Interviewer: What is the target?

Designer: It is a Desulfovibrio protein containing a co-chaperone DjlA N-terminal domain. The site spans helices and loops, mixing acidic side chains with arginines and hydrophobic patches.

Interviewer: The target sequence is: MFSENFNPKQQAVFLGLLDRLIMADGVITVHEDVKMREFQAAFPDVIAEDIPDDILRTVFTARRDKVAVLLELLSVALAERSLNKDDEQFLEKLCIMLGLSQRDLGWMQSWVENMIFLIKQANKFMED

The starting binder, a nanobody, is: DVQLVESGGGSVQAGGSLRLSCAASGRTSKLKKMAWFRQAPGKEREFVVAILLKTGYTSYADSVKGRFTISVDNAKDTVYLQMNSLKPEDTAVYYCAAETSLLRFGGDPDYWGLGTQVTVSS

In silico complex, binder last:
Amino acid sequence: MFSENFNPKQQAVFLGLLDRLIMADGVITVHEDVKMREFQAAFPDVIAEDIPDDILRTVFTARRDKVAVLLELLSVALAERSLNKDDEQFLEKLCIMLGLSQRDLGWMQSWVENMIFLIKQANKFMED
Amino acid sequence: DVQLVESGGGSVQAGGSLRLSCAASGRTSKLKKMAWFRQAPGKEREFVVAILLKTGYTSYADSVKGRFTISVDNAKDTVYLQMNSLKPEDTAVYYCAAETSLLRFGGDPDYWGLGTQVTVSS
């Protein structure tokens, strides 16, 4: 997990950002439910926090942590489909608030798409 | 515990506007987000809009984006749904919903109102 080294505050704020990502249509997909359960199990006793966007940089200060947030959220959003317009706008705004470039976002998105492709390819090798 | 009461429903002509209200009472300090859902006859209940009560972050269904606006008055524990440019397909019972957590395992909101009828004539 890219969020493996998050401190408790970072974990709480990340869970709040995850909630915003999946809230877009008000219906939780099976994949989104599974991912929520995985993060909650990885961050036991952490309660999600909703904080103003303009203070996100005070929570995620190092570039490593900013990139980890975006890679985790992209991995959720791209797992079963391409980004819809709402997810794209949310992630673009988040990238700006964290002080990363739109070029950085494009790189991260391409990387996650390639990772998903490789995982699907490996699963095909494991099928009879 | 928490009660949600919707109001403001009624009948309008296509292109008209309505403003729905949802008043929350009881132990409202534990609420983290509120939403509107709607259910047309013979259809499943569908998401319309949600708002995070602390920051005002909102998310809208595509079918209503640009026409509907949610707002909150935290002093009155009330959310409003301004519905503009109404279409016959917006005809439904509109339900207010509320949740006490930001994340939850896939399920229904914690609290539901009884609903208010909105009818849009062509």

How do they meet?

Designer: Numbering each chain sequentially, the binder's CDR1 loop reaches target D19, CDR2 lies over R20, M23 and D50, and CDR3 extends across L15, M36 and Q40. All structures and outcomes here are computed, with no experiment behind them.

Interviewer: Is R104L/F105W tolerated without loss of predicted affinity?

Designer: Yes, and predicted affinity even improves, making this the baseline. Binder W105 rests against target M36 and Q40, where phenylalanine met R37 and Q40. Position 104 gives up faint contacts, and the binder's L103 backbone gains a hydrogen bond to target D19. The larger ring may suit methionine, but neither replacement is isolated.

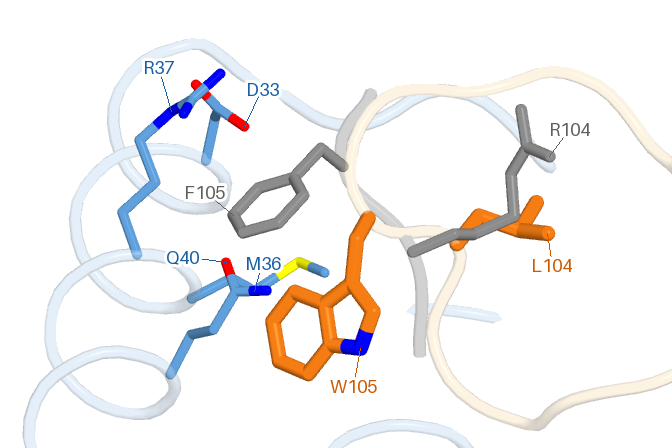
R104L/F105W is shown with old side chains gray, new ones orange, and target D33, M36, R37 and Q40 blue. Only one of the repeated predictions is pictured each time, with dashes for its possible hydrogen bonds; a bond that most other predictions lack is treated as absent in the text.

Interviewer: Tell me what Y57F does to predicted affinity.

Designer: It lowers it sharply. The CDR2 tyrosine lies against target R20, M23 and F90, while the variant cannot be placed reliably. Only the hydroxyl is removed, so its polarity may matter, though the contacts don't show how.

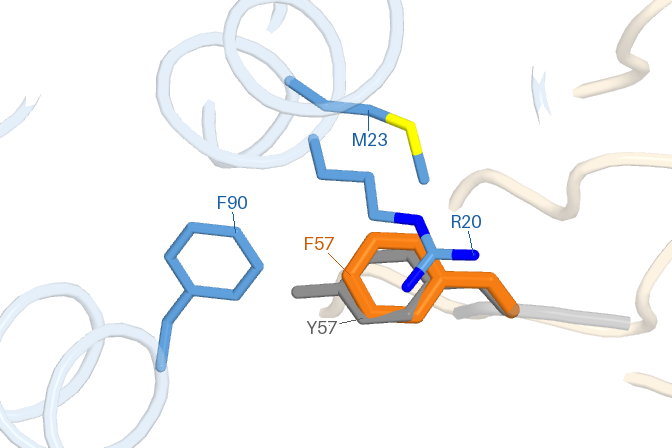
Y57F is overlaid on the baseline pose beside target R20, M23 and F90.

Interviewer: Up, down, or flat: predicted binding after L103A?

Designer: Far down. This CDR3 leucine nestles against target L15, L18 and D19, and with alanine no dependable pose emerges. A methyl group is probably too short to cover that largely hydrophobic patch.

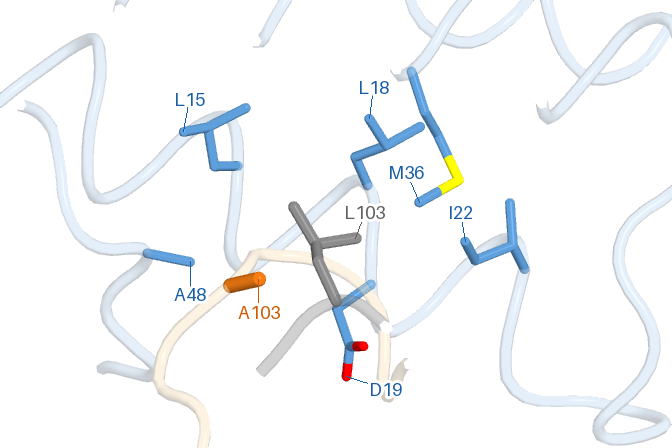
L103A is overlaid on the baseline pose near target L15, L18, D19 and M36.

Interviewer: In the model, does A50T/Y57W/L103Y tighten or loosen the complex?

Designer: It loosens it greatly. Binder A50 touches target M23, while binder Y57 and L103 sit by target R20 and L15, respectively. All three grow, and the placement becomes uncertain. Crowding is plausible, but no single replacement can be blamed.

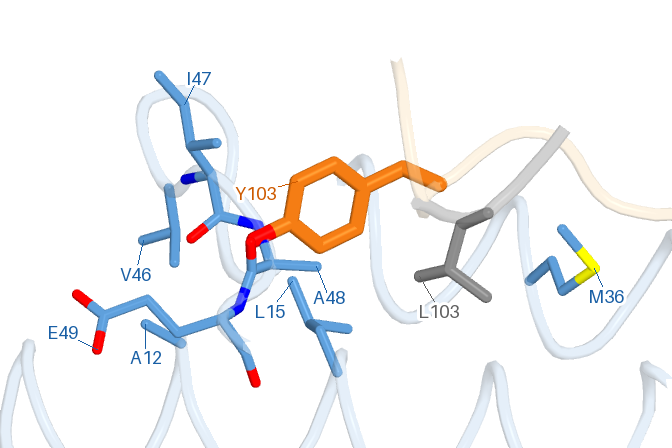
L103Y is overlaid on the baseline pose near target L15, M36 and A48.

Interviewer: Does predicted affinity survive K54A/Y57F/L102D?

Designer: No, it falls steeply, with no convincing pose. Binder K54 only grazes target D50, but binder L102 lies along target D19, A48, E49 and D50, where aspartate could be repelled. Y57F alone could also account for the loss.

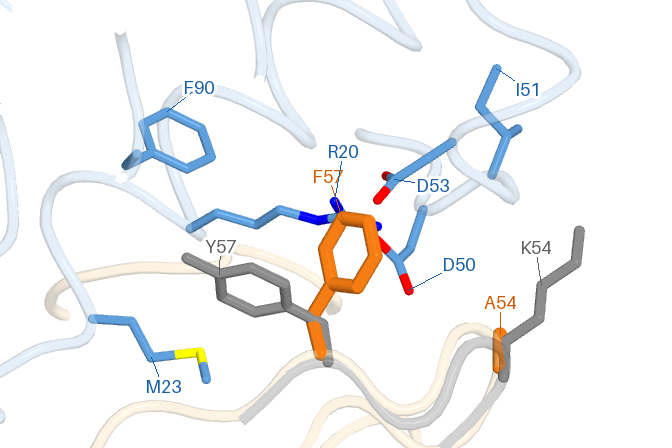
K54A/Y57F is overlaid on the baseline pose near target R20, M23, D50 and F90.

Interviewer: What does Y57H do to computed affinity?

Designer: It lowers it greatly. Histidine hydrogen-bonds to target R20, D50 and D53, but gives up tyrosine's contact with M23 and F90. The polar bonds apparently cannot replace what tyrosine supplies.

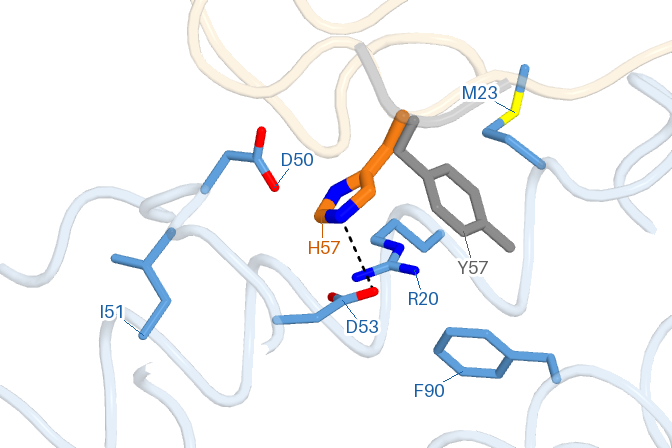
Y57H appears with target R20, M23, D50, D53 and F90.

Interviewer: Up, down, or flat: modelled binding after K33R/T55S/G106L?

Designer: Up, and this becomes the baseline. Binder R33 keeps the salt bridge to target D19. In CDR2, serine sheds threonine's packing along target D50 to P52, keeps its hydrogen bond to D50, and adds one to R20 and a backbone bond to D50. Binder L106 brushes target M23, where glycine had no lasting partner. The richer polar network may help, though the replacements share the credit.

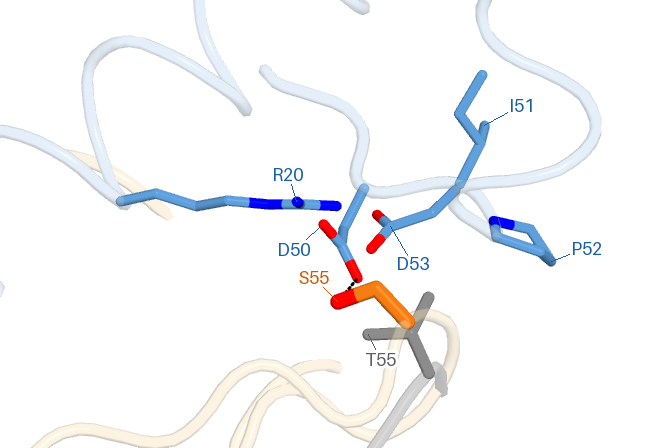
T55S appears with target R20, D50, I51, P52 and D53.

Interviewer: Does Y57N/L103K/L106Y tighten or loosen the modelled complex?

Designer: It loosens it. Binder N57 retains target R20 but loses F90, and binder Y106 grazes target D33 instead of M23. Lysine at 103 holds none of leucine's contacts with target L15, L18, D19, M36 and A48, perhaps because burying a charge there is costly.

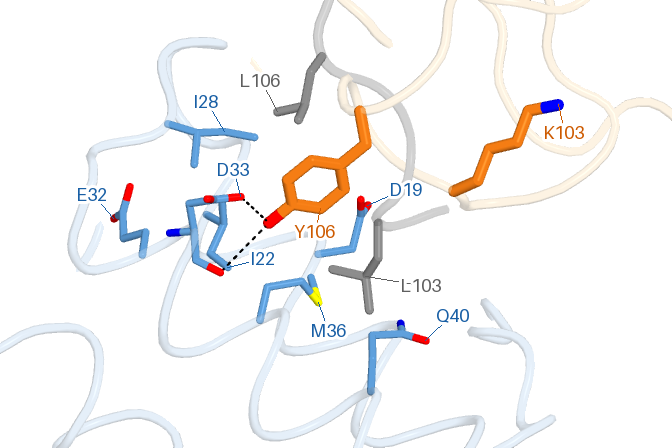
L103K/L106Y appears with target D19, I28, D33 and M36.

Interviewer: Is K32L/S55V/S59I tolerated without loss of predicted affinity?

Designer: No, the predicted loss is large, and the pose is unresolved. Binder K32 and S59 hydrogen-bond to the target backbone at A48 and M23, respectively, and binder S55 to target R20 and D50. Hydrocarbon side chains cannot make those bonds, which likely contributes.

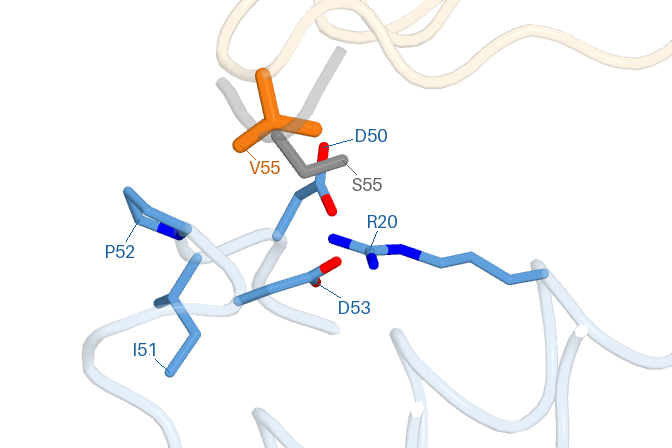
S55V appears with target R20, D50, I51 and P52.

Interviewer: Tell me what S59P/L102G/L106I does to expected affinity.

Designer: It lowers it substantially. Proline loses serine's bond to the target M23 backbone, and glycine abandons leucine's contacts with target D19, A48 and D50. Isoleucine settles against target M23, but binder L103 shifts from target L15 and L18 toward E49 and D50. That suggests CDR3 slips out of its hydrophobic seat.

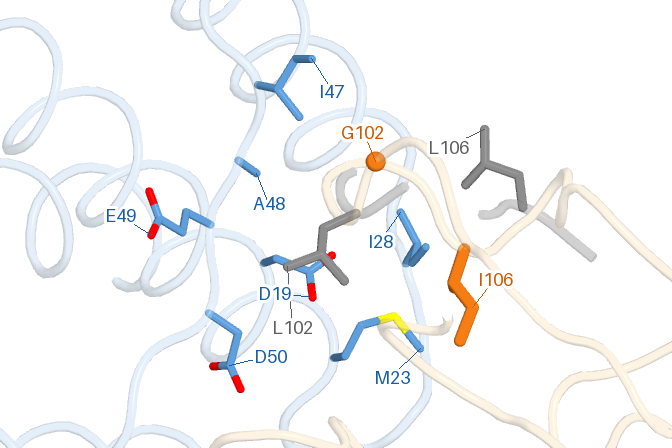
L102G/L106I appears with target D19, M23, I47, A48 and D50.

Interviewer: Up, down, or flat: predicted binding after L52G/L102F?

Designer: Down steeply, with no reliable placement. Binder L52 leans on target R20 and D50, and binder L102 also meets D50. Removing one side chain while enlarging the other may spoil their joint fit.

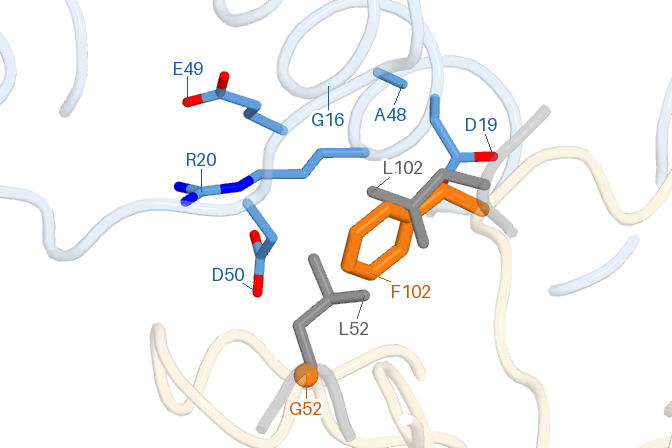
L52G/L102F appears with target D19, R20, A48 and D50.

Interviewer: On the present baseline, does Y57F tighten or loosen the modelled complex?

Designer: It loosens it severely again. Tyrosine's seat against target R20 and F90 gives way to an uncertain pose. The added hydrogen bonds from binder S55 apparently don't make tyrosine's hydroxyl dispensable.

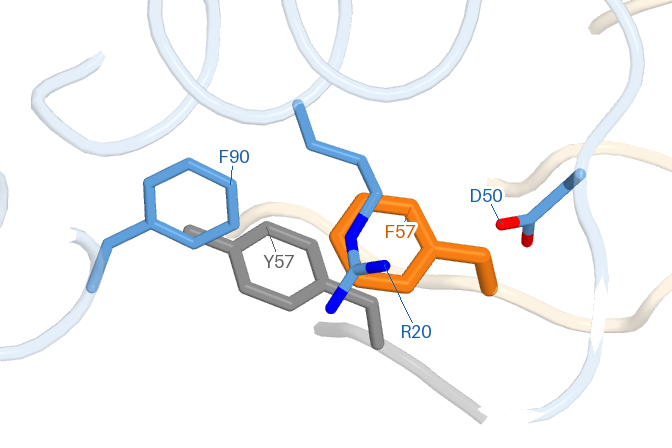
Y57F appears with target R20, D50 and F90.

Interviewer: Is S55L tolerated without loss of computed affinity?

Designer: No, much of it is lost. Leucine lies along target D50, I51 and P52 without serine's hydrogen bonds, and binder Y57 loses target F90. The original threonine covered the same stretch while bonding to D50, so a small hydroxyl-bearing residue seems preferable to packing alone.

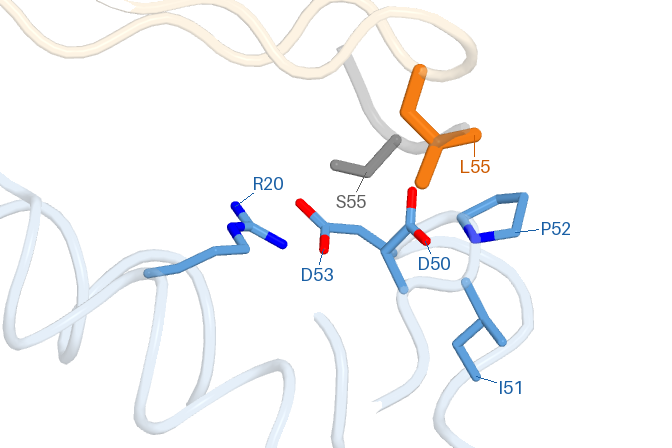
S55L appears with target R20, D50, I51 and P52.

Interviewer: What does S55E/Y57W/W105Y do to predicted affinity?

Designer: It lowers it sharply, leaving no trustworthy pose. Glutamate puts negative charge where serine bonded to target D50, tryptophan adds bulk by target R20 and F90, and tyrosine shrinks the ring now touching target M23. Repulsion and poor fit are both plausible.

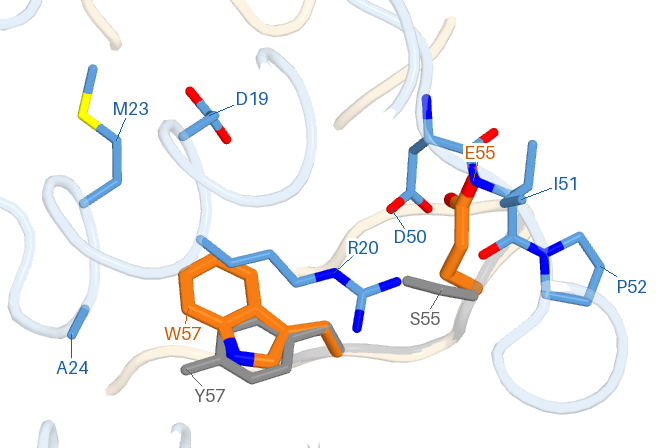
S55E/Y57W is overlaid on the baseline pose near target R20, M23 and D50.

Interviewer: Up, down, or flat: modelled binding after S101Q?

Designer: Up, so it joins the baseline. Neither residue at this CDR3 position touches the target consistently, although binder L106 now sits more fully against target M23. The effect may come through loop shape, since direct contacts don't explain it.

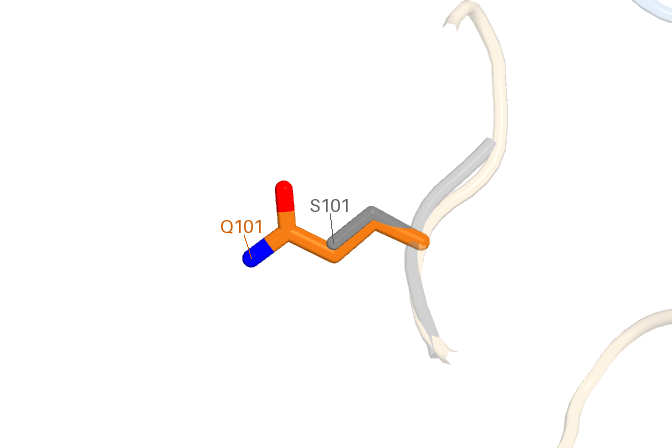
S101Q appears with no target residue close enough to draw.

Interviewer: In the model, does L52P/L104V tighten or loosen the complex?

Designer: It loosens it greatly. Proline keeps leucine's contact with target D50 but loses R20, and binder S55 also loses its bond to R20. Position 104 has no stable partner either way, so I suspect a distorted CDR2, though valine isn't ruled out.

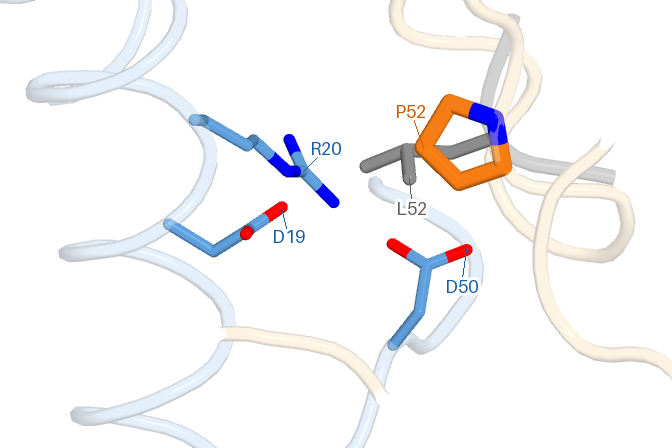
L52P appears with target D19, R20 and D50.

Interviewer: Is Y57L/L102S/L103F tolerated without loss of predicted affinity?

Designer: No, it drops heavily, and the binder finds no clear position. The variant removes the ring beside target R20 and F90, shortens the side chain over A48 and D50, and puts a rigid ring by L15 and L18. Any of these could disrupt the fit.

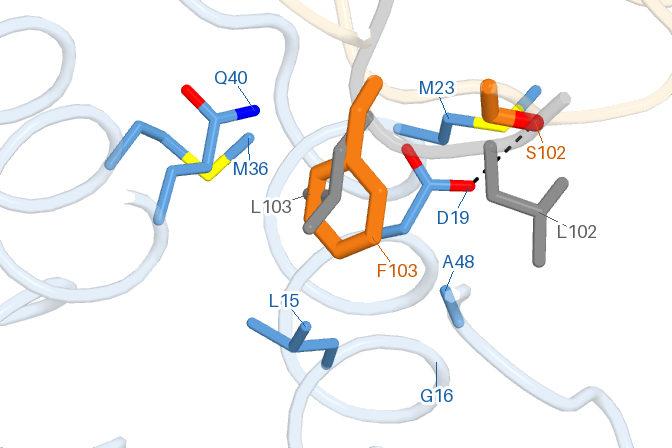
L102S/L103F is overlaid on the baseline pose near target L15, D19, M36 and A48.

Interviewer: Which design is best overall?

Designer: The one carrying K33R/T55S/S101Q/R104L/F105W/G106L. Its predicted binding is far better than the starting design's, and its interface is modelled with confidence.

Its sequence is: DVQLVESGGGSVQAGGSLRLSCAASGRTSKLKRMAWFRQAPGKEREFVVAILLKSGYTSYADSVKGRFTISVDNAKDTVYLQMNSLKPEDTAVYYCAAETQLLLWLGDPDYWGLGTQVTVSS

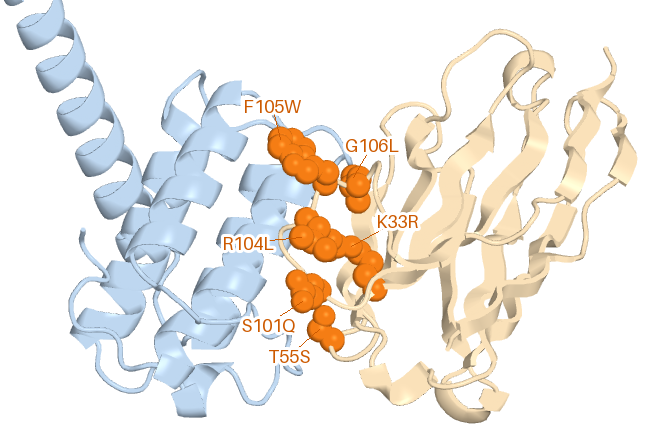
The whole final complex shows the target pale blue and the binder pale orange, with side chains that differ from the start as orange spheres.

Interviewer: What does this target want from a binder?

Designer: The predictions favor two anchoring regions. In CDR2, they favor tyrosine at 57 against target R20 and F90, and a small hydrogen-bonding residue at 55, with serine linking target R20 and D50. In CDR3, they favor leucine at 103 on the patch formed by target L15, L18 and M36. Single replacements support each of these positions.

Binder leucines 52 and 102 also appear useful around target D50, though that evidence comes from combined replacements, as does the case for binder W105 and L106. The favored design keeps salt bridges from binder R33 and K65 to target D19 and D86, respectively, and a hydrogen bond from binder S59 to the target backbone.

The predictions argue against replacing Y57, even with phenylalanine, shrinking L103, or making position 55 bulky and hydrophobic. More tentatively, they disfavor acidic side chains facing target D50, a charge at binder position 103, and glycine or proline in place of the binder's contacting residues.